# Side-chain substitutions in a minibinder for acyl carrier protein

The target is acyl carrier protein from Cyanobacteriota.

Target sequence: MNTFESIQNTIYDVILMVIPYIEPEELQEDTDIFSLGLDSVNAMRLILHLQTEFGIGFGTADINFENFKTIANIARTVEQKVMLEMVSV

Starting binder sequence: MSEEERRRELKELAPIAISALSNVIRNGGSGRDRRWAIDMYSYVYREAEKEKDPELFRFLDEV

This is the structural model for those sequences.
């Protein structure tokens, strides 16, 4: 079941997997993850992993800096995409 | 990372980079959005150049 909290927890895990050198304590739901050293290559890997984990596809309108800046923003974007996949099926 | 694994990853990353660049072209964006999109695209393009994969080059060049 994809609650907003479970979505956030999954995103935390993926971010830590993609940038394993950050301390978990540095990563809060409103932390700018690019300020923690997430470069563009690892940002693409993050996006790819999220698509796999949630079974969703991010389109042109979804892939921008603001949507992926924080865990809270990513979770909101994922939630919207998951809801769209449910309706379309 | 093996050569095959890197090429496979590039094929998966390319649509993401293209989507980011297309967003900036189509919808505009902040200076950070443009830099982010350019960095993503440049990385994929440079790595595709190393692979000498003409199919991937054509895909990237049409953005």
């Amino acid at each position: 079941m994809n609650t907003f909290e479970s979505i956030q927890n999954t995103i935390y895990d993926v971010i830590l997997m993609v940038i394993p050198y950050i301390e978990p304590e540095e990563l809060q739901e409103d932390t700018d993850i690019f300020s923690l050293g997430l470069d563009s290559v690892n940002a693409m890997r993050l996006i790819l992993h999220l698509q796999t984990e949630f079974g969703i596809g991010f389109g042109t309108a979804d892939i921008n800096f603001e949507n992926f800046k924080t865990i809270a923003n990513i979770a909101r974007t994922v939630e919207q995409k998951v809801m769209l996949e449910m309706v379309s099926v | 990372m093996s050569e095959e694994e890197r090429r496979r990853e590039l094929k998966e990353l390319a649509p993401i980079a293209i989507s980011a660049l297309s967003n900036v072209i189509r919808n505009g964006g902040s200076g950070r959005d443009r830099r982010w999109a350019i960095d993503m695209y440049s990385y994929v393009y440079r790595e595709a150049e190393k692979e000498k994969d003409p199919e991937l080059f054509r895909f990237l060049d049409e953005v």

All structures and changes in binding described here come from prediction, not from measurement.

## Mutant 1

The binder carrying Glu9→Asp + Arg26→Leu + Met40→Phe is predicted to bind worse than the starting design, which remains the current lead. On helix 1, Asp9 keeps the salt bridge to target Arg45, and position 26 still only grazes target Thr60. On helix 2, Met40 rests against target Met44, whereas Phe40 also reaches target Ser40, Ala43 and Ile47. Binder Ile16 loses contact with Met44, so the ring may crowd its neighbours, though its effect is not isolated.

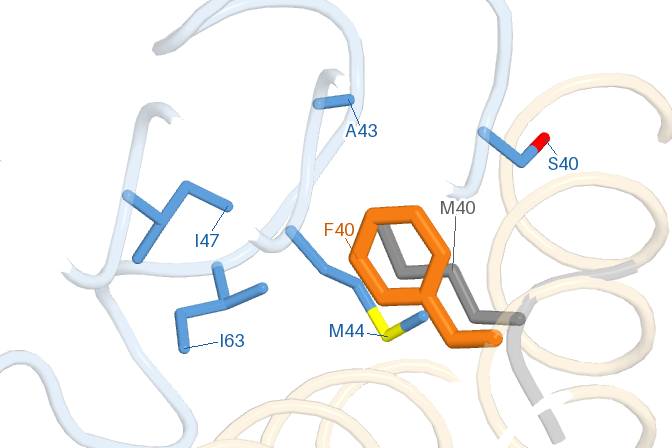
Met40→Phe, with the old side chain in gray, the new one in orange, and target Ser40, Ala43, Met44, Ile47 and Ile63 in blue. Each close-up shows one of several predicted models, with close polar atoms joined by dashes; the text counts only contacts that most of the models share.

## Mutant 2

Asp39→Glu leaves predicted binding about the same and is not kept. The longer acid on helix 2 turns a glancing contact with target Ser40 into a hydrogen bond, while binder Trp36 loses touch with target Ile47. The two changes may cancel, or the bond may offer little over bonding to water.

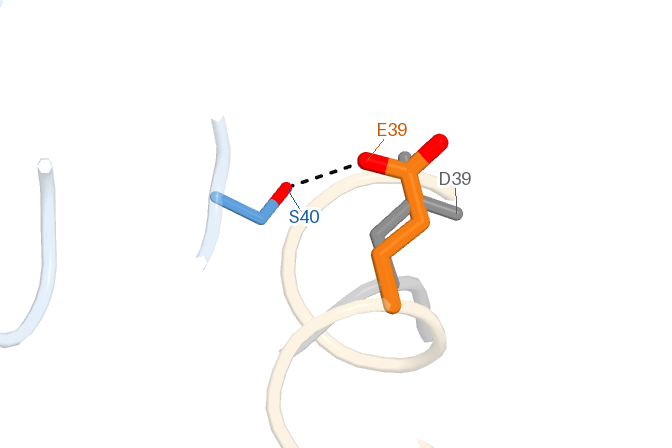
Asp39→Glu beside target Ser40.

## Mutant 3

With Ser19→Glu + Asp33→Phe + Asp39→Ala, the design is predicted to bind worse than the current lead. Glu19 lies against target Gly59, Thr60 and Ile63, which serine hardly reaches, and hydrogen-bonds to Thr60. Position 39 stays marginal. Phe33 contacts target Ile63 and Asn64 but gives up a hydrogen bond to the backbone of target Phe65, and binder Trp36 loses some packing. These losses may outweigh the gains on helix 1.

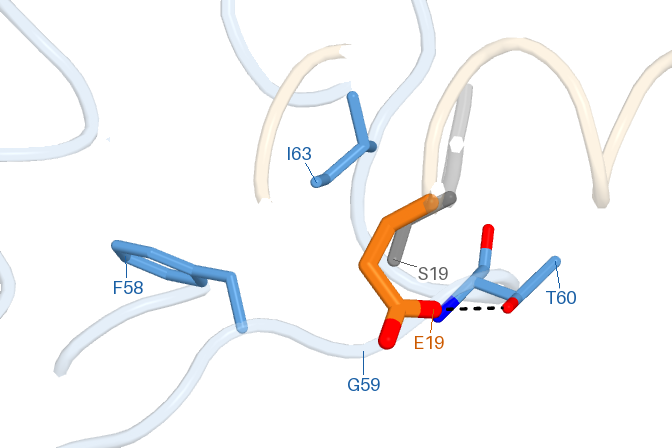
Ser19→Glu with target Phe58, Gly59, Thr60 and Ile63.

## Mutant 4

Ala17→Phe + Ala20→Pro + Asn23→Gln, all on helix 1, gives worse predicted binding. Phe17 extends to target Met44, Ile47 and Ile63, Pro20 adds target Thr60 to its Ile63 contact, and Gln23 stays on Thr60. However, binder Ile16 loses Met44 and Ile47, and binder Trp36 loses Ile63. The large ring may displace existing packing, and proline, which lacks a backbone amide hydrogen, may strain the helix.

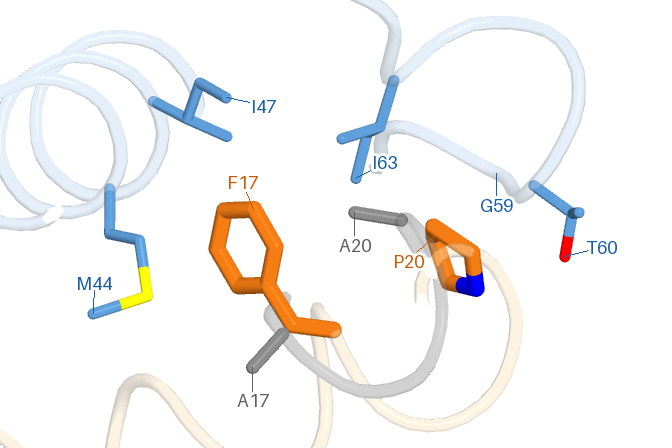
Ala17→Phe and Ala20→Pro with target Met44, Ile47, Gly59, Thr60 and Ile63.

## Mutant 5

Arg26→His makes no appreciable difference to predicted binding, so the starting design stays in place. The arginine on helix 1 only brushes target Thr60, and histidine finds no lasting partner. There seems to be little interaction to lose here.

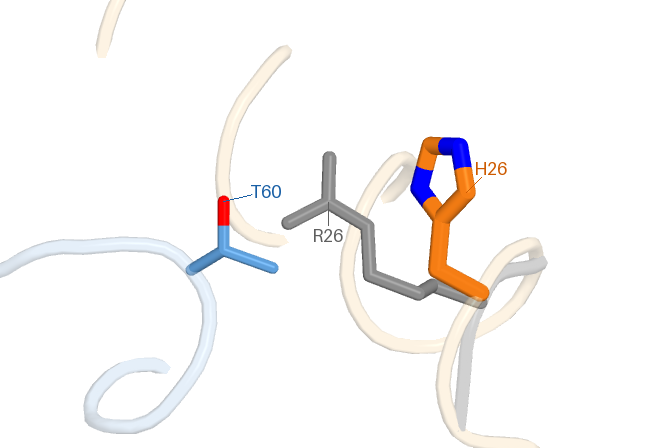
Arg26→His near target Thr60.

## Mutant 6

The mutant Ser19→Lys + Arg32→Asp + Trp36→Leu is predicted to bind better and becomes the current lead. On helix 1, Lys19 stretches along target Gly59, Thr60 and Ile63 and hydrogen-bonds to the backbone of target Phe58. Lysine suits this loop, offering a hydrocarbon stem for packing and an amine that can reach a carbonyl.

On helix 2, binder Asp32 keeps contact with target Phe65 but forfeits the arginine's salt bridge to the target's own Asp32. Leu36 retains target Phe34, Ser40 and Phe65 from the tryptophan's much wider footprint, and binder Met40 now reaches target Ala43. The grip on the loop is a plausible source of the gain, but no substitution can be credited alone.

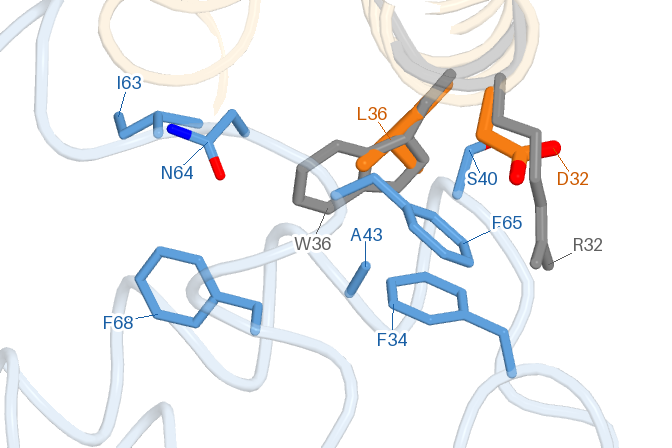
Trp36→Leu and Arg32→Asp with target Phe34, Ser40, Ala43, Ile63, Asn64, Phe65 and Phe68.

## Mutant 7

Ile16→Val is predicted to bind about as well as the new lead and is not adopted. Valine preserves the helix 1 contacts with target Met44, Ile47 and Leu48 and also touches target Ile63. This hydrophobic patch apparently accepts either branched side chain.

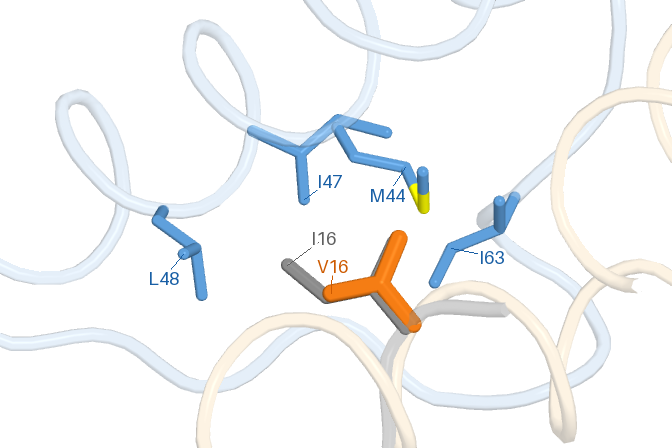
Ile16→Val among target Met44, Ile47, Leu48 and Ile63.

## Mutant 8

Predicted binding worsens with Glu9→Ser. Glutamate on helix 1 forms a salt bridge with target Arg45, whereas the short, neutral serine makes no stable contact with the target. Since nothing else is substituted, the result points to a real contribution from this charge pair in the model.

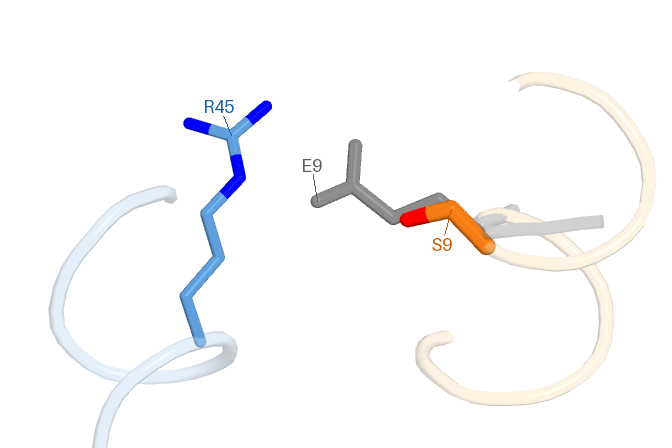
Glu9→Ser opposite target Arg45.

## Mutant 9

Glu9→Asp + Ser22→Gln + Asn23→Tyr is predicted to bind worse than the current lead. Asp9 still pairs with target Arg45, Gln22 gains a hydrogen bond to target Thr60, and Tyr23 spreads from Thr60 onto target Ala61 and Asn64. These apparently favorable contacts do not explain the decline.

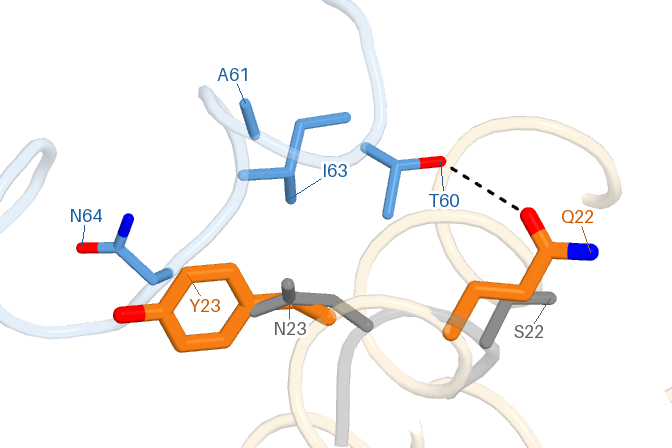
Asn23→Tyr and Ser22→Gln with target Thr60, Ala61, Ile63 and Asn64.

## Mutant 10

After Glu12→Tyr, predicted binding is essentially unchanged, and the glutamate is retained. Both side chains lean from helix 1 onto target Leu48. The aromatic ring finds no further partner and seems to offer no more than the carbon stem of glutamate.

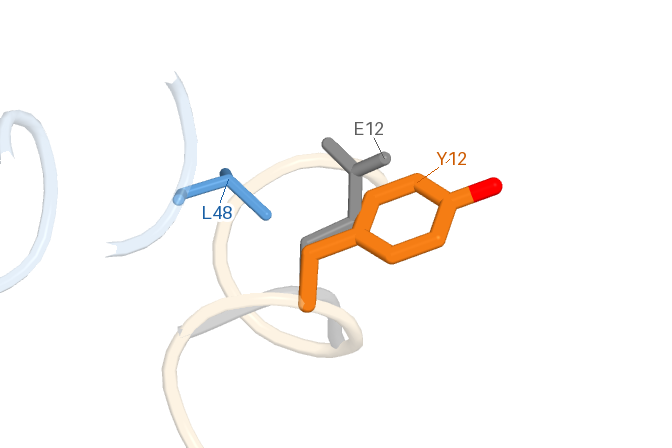
Glu12→Tyr against target Leu48.

## Mutant 11

The combination Leu13→Ala + Asn23→Leu + Val44→Ile is predicted to bind far worse. In the current lead, Leu13 and Val44 approach target Met44 from different helices, and Asn23 touches target Thr60. The mutant cannot be placed reliably on the target, so its contacts are unknown. Disturbing the packing on the target's helix and loop together may be too costly.

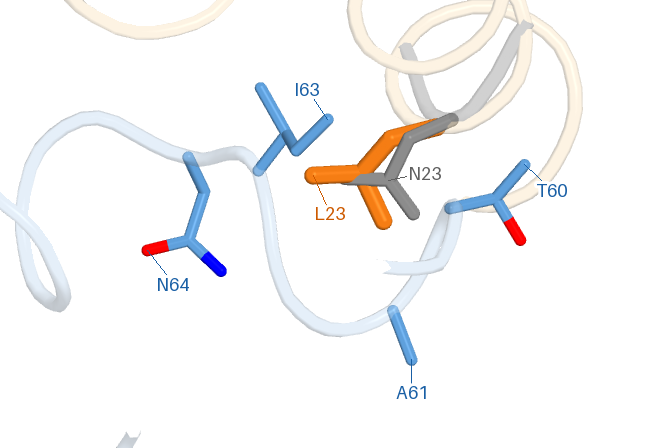
Asn23→Leu with target Thr60, Ala61, Ile63 and Asn64.

## Mutant 12

With Asp33→Ser alone, the design is predicted to bind better, and it takes over as the current lead. Ser33, on helix 2, keeps the hydrogen bond to the backbone of target Phe65 and adds one to target Glu66. Ser30 in the binder's loop also bonds to Glu66, binder Asn23 bonds to the backbone of target Thr60, and binder Ala20 settles against target Ile63. Replacing a carboxylate with a small hydroxyl probably relieves repulsion from Glu66 and lets the neighbouring residues fit more closely.

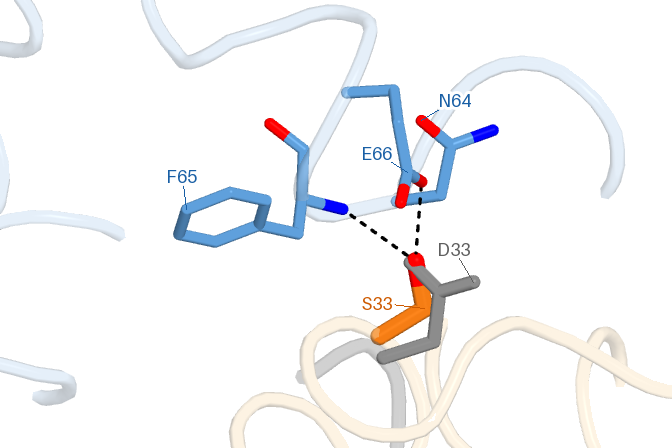
Asp33→Ser beside target Asn64, Phe65 and Glu66.

## Mutant 13

Ser22→Phe + Asn23→Met + Ser33→Tyr makes predicted binding far worse. Phe22 hardly engages target Thr60, and Met23 lies against target Thr60 and Asn64 without the asparagine's backbone hydrogen bond. Tyr33 trades hydrogen bonds to target Phe65 and Glu66 for packing against target Phe34 and Phe65, and binder Ser30 also releases Glu66. The added bulk appears to be a poor replacement for the polar network.

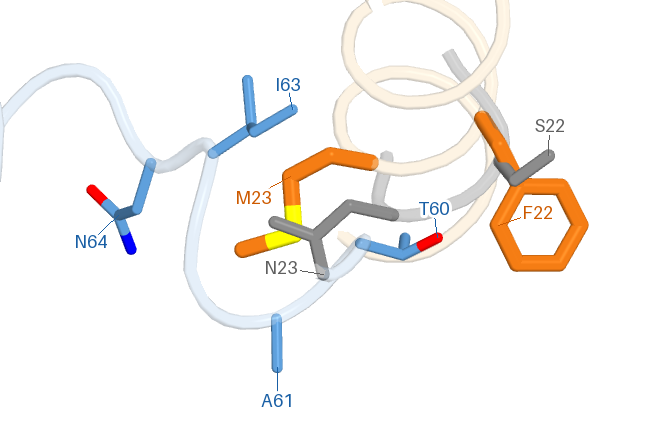
Asn23→Met and Ser22→Phe with target Thr60, Ala61, Ile63 and Asn64.

## Mutant 14

Glu9→Tyr + Asn23→Tyr + Ser30→His is likewise predicted to bind far worse than the current lead. Tyr9 rests on target Leu48 in place of the salt bridge to target Arg45. Tyr23 leaves target Thr60 for target Asn64, His30 loses the serine's bond to target Glu66, and binder Ser33 lets go of the backbone of target Phe65. Each substitution removes a polar interaction, and the losses probably accumulate.

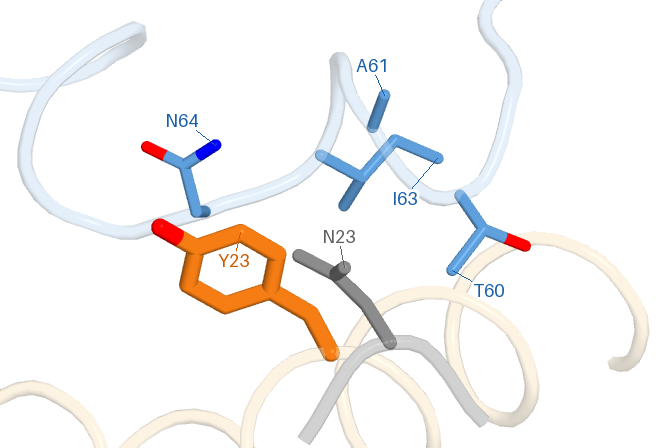
Asn23→Tyr near target Thr60, Ala61, Ile63 and Asn64.

## Mutant 15

Pro15→Thr is neutral for predicted binding and is not carried forward. Neither residue at this helix 1 position makes a persistent contact with the target. Nearby packing shifts, with binder Leu13 exchanging target Arg45 for target Leu48, but to no evident net effect.

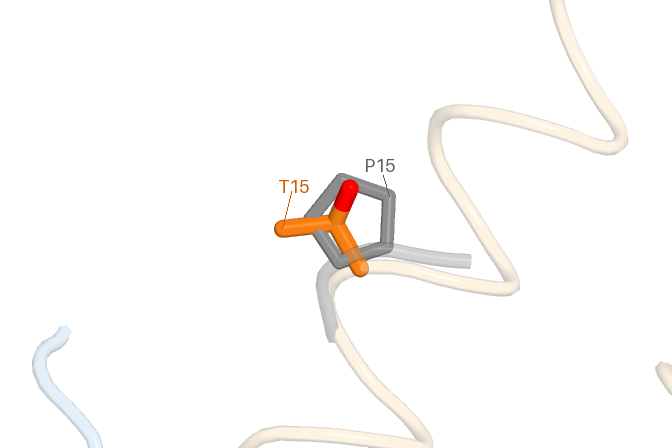
Pro15→Thr, with no target residue close enough to be drawn.

## Mutant 16

A binder with Glu9→Leu + Glu12→Ala + Ile16→Leu is predicted to bind worse. Ala12 still touches target Leu48, and Leu16 keeps target Met44, Ile47 and Leu48 while adding Ile63. Leu9 cannot form the salt bridge to target Arg45, and binder Asn23 loses its bond to the backbone of target Thr60. The missing charge pair is a likely contributor, given mutant 8.

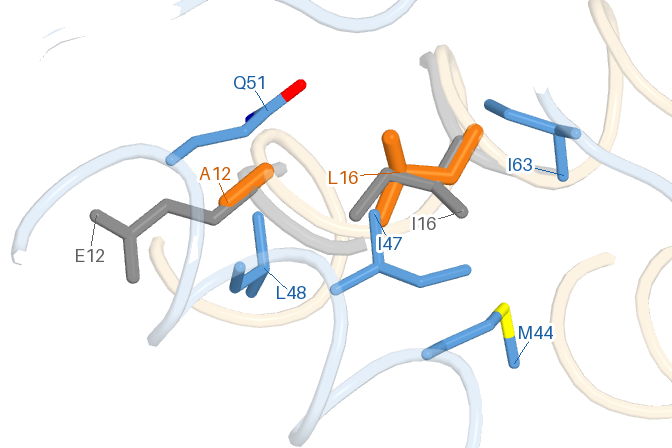
Ile16→Leu and Glu12→Ala with target Met44, Ile47, Leu48, Gln51 and Ile63.

## Mutant 17

For Asp32→Asn + Tyr43→Lys + Val44→Arg, the prediction is far worse binding. In the current lead, Asp32 touches target Phe65, Tyr43 covers target Val41 and Met44, and Val44 also meets Met44. No trustworthy arrangement of the mutant complex emerges. One reasonable inference is that lysine and arginine, whose charges are costly to remove from water, suit this hydrophobic surface poorly.

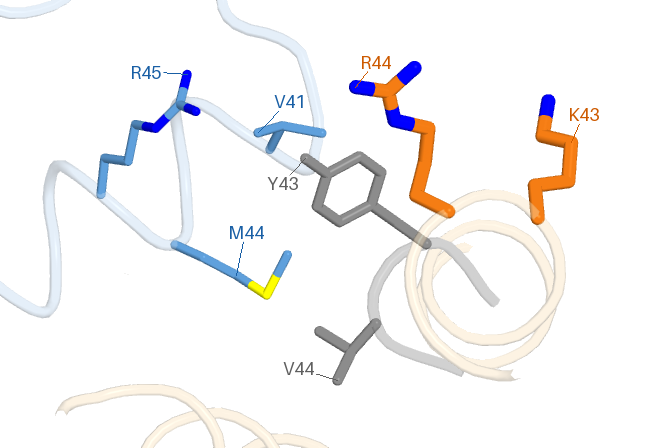
Val44→Arg and Tyr43→Lys, laid onto the earlier design's pose, with target Val41, Met44 and Arg45.

## Mutant 18

Ile16→Val, now in the lead that carries Ser33, again leaves predicted binding about level, and isoleucine stays. Valine holds target Met44, Ile47 and Leu48 and adds Ile63, while binder Leu13 picks up Leu48. The same result in two backgrounds suggests that the extra carbon of isoleucine is dispensable.

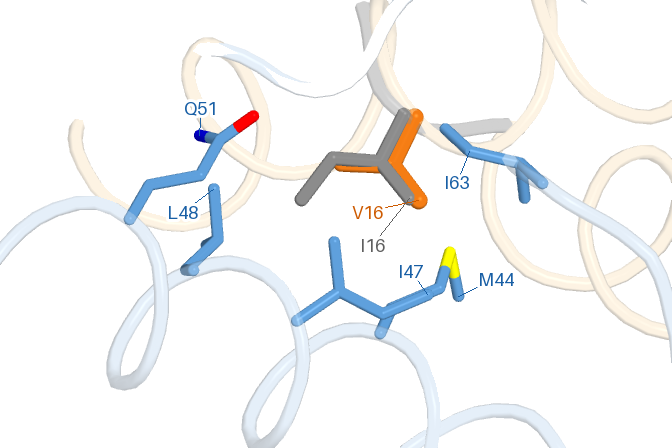
Ile16→Val with target Met44, Ile47, Leu48, Gln51 and Ile63.

## Mutant 19

The single substitution Leu13→Ala is predicted to bind worse than the current lead. Leucine on helix 1 spans target Met44 and Arg45, but alanine reaches only Met44, and binder Ile16 loses its own contact with that methionine. New contacts with target Ile63 do not compensate, which suggests that hydrophobic bulk at position 13 supports the packing around Met44.

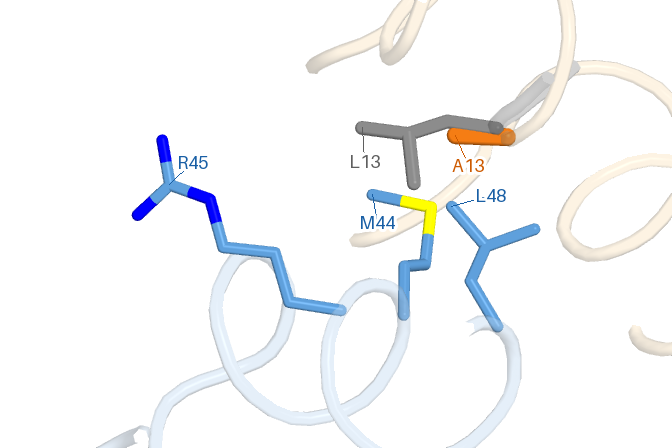
Leu13→Ala facing target Met44, Arg45 and Leu48.

## The final design and what the target favors

The best design is mutant 12, which carries Ser19→Lys + Arg32→Asp + Asp33→Ser + Trp36→Leu. It is predicted to bind far better than the starting design, and its interface is modelled with confidence.

Final binder sequence: MSEEERRRELKELAPIAIKALSNVIRNGGSGDSRRLAIDMYSYVYREAEKEKDPELFRFLDEV

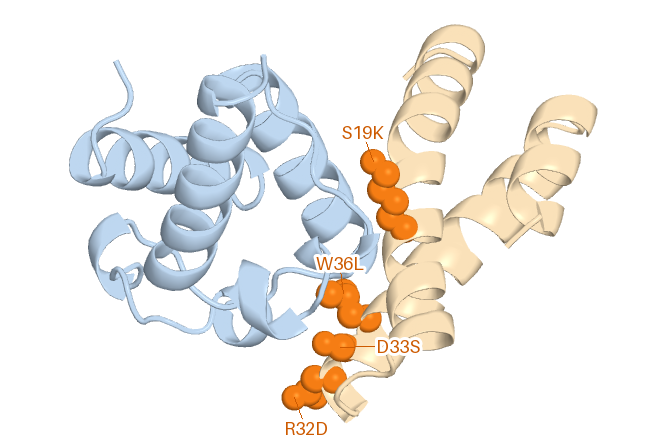
The whole final complex, with the target in pale blue, the binder in pale orange and the side chains that differ from the start as orange spheres.

Against the target helix bearing Val41, Met44, Ile47 and Leu48, the predictions favor a hydrophobic face. The binder supplies Leu13, isoleucine or valine at position 16, and Met40, Tyr43 and Val44, although these last three are varied only in combinations. Beside this patch, they favor binder Glu9 as the partner of target Arg45.

Along the target's stretch from Phe58 to Glu66, the predictions favor well-placed hydrogen bonds. Binder Lys19 and Asn23 engage the loop backbone, and the small, neutral Ser30 and Ser33 engage Glu66, with the clearest evidence for Ser33. Binder Asp32 and Leu36 lie against target Phe65 and are supported only as a set with Lys19.

Designs fare worse in the predictions when they lose the acid at binder position 9 or trim Leu13 to alanine. So do combinations that put aromatic rings at 23 or 33, positive charges at 43 and 44, or phenylalanine at 17 with proline at 20. The single substitutions at 12, 15, 26 and 39 change little. Overall, the predictions favor keeping the hydrophobic face and its flanking polar bonds intact over adding bulk for more contact.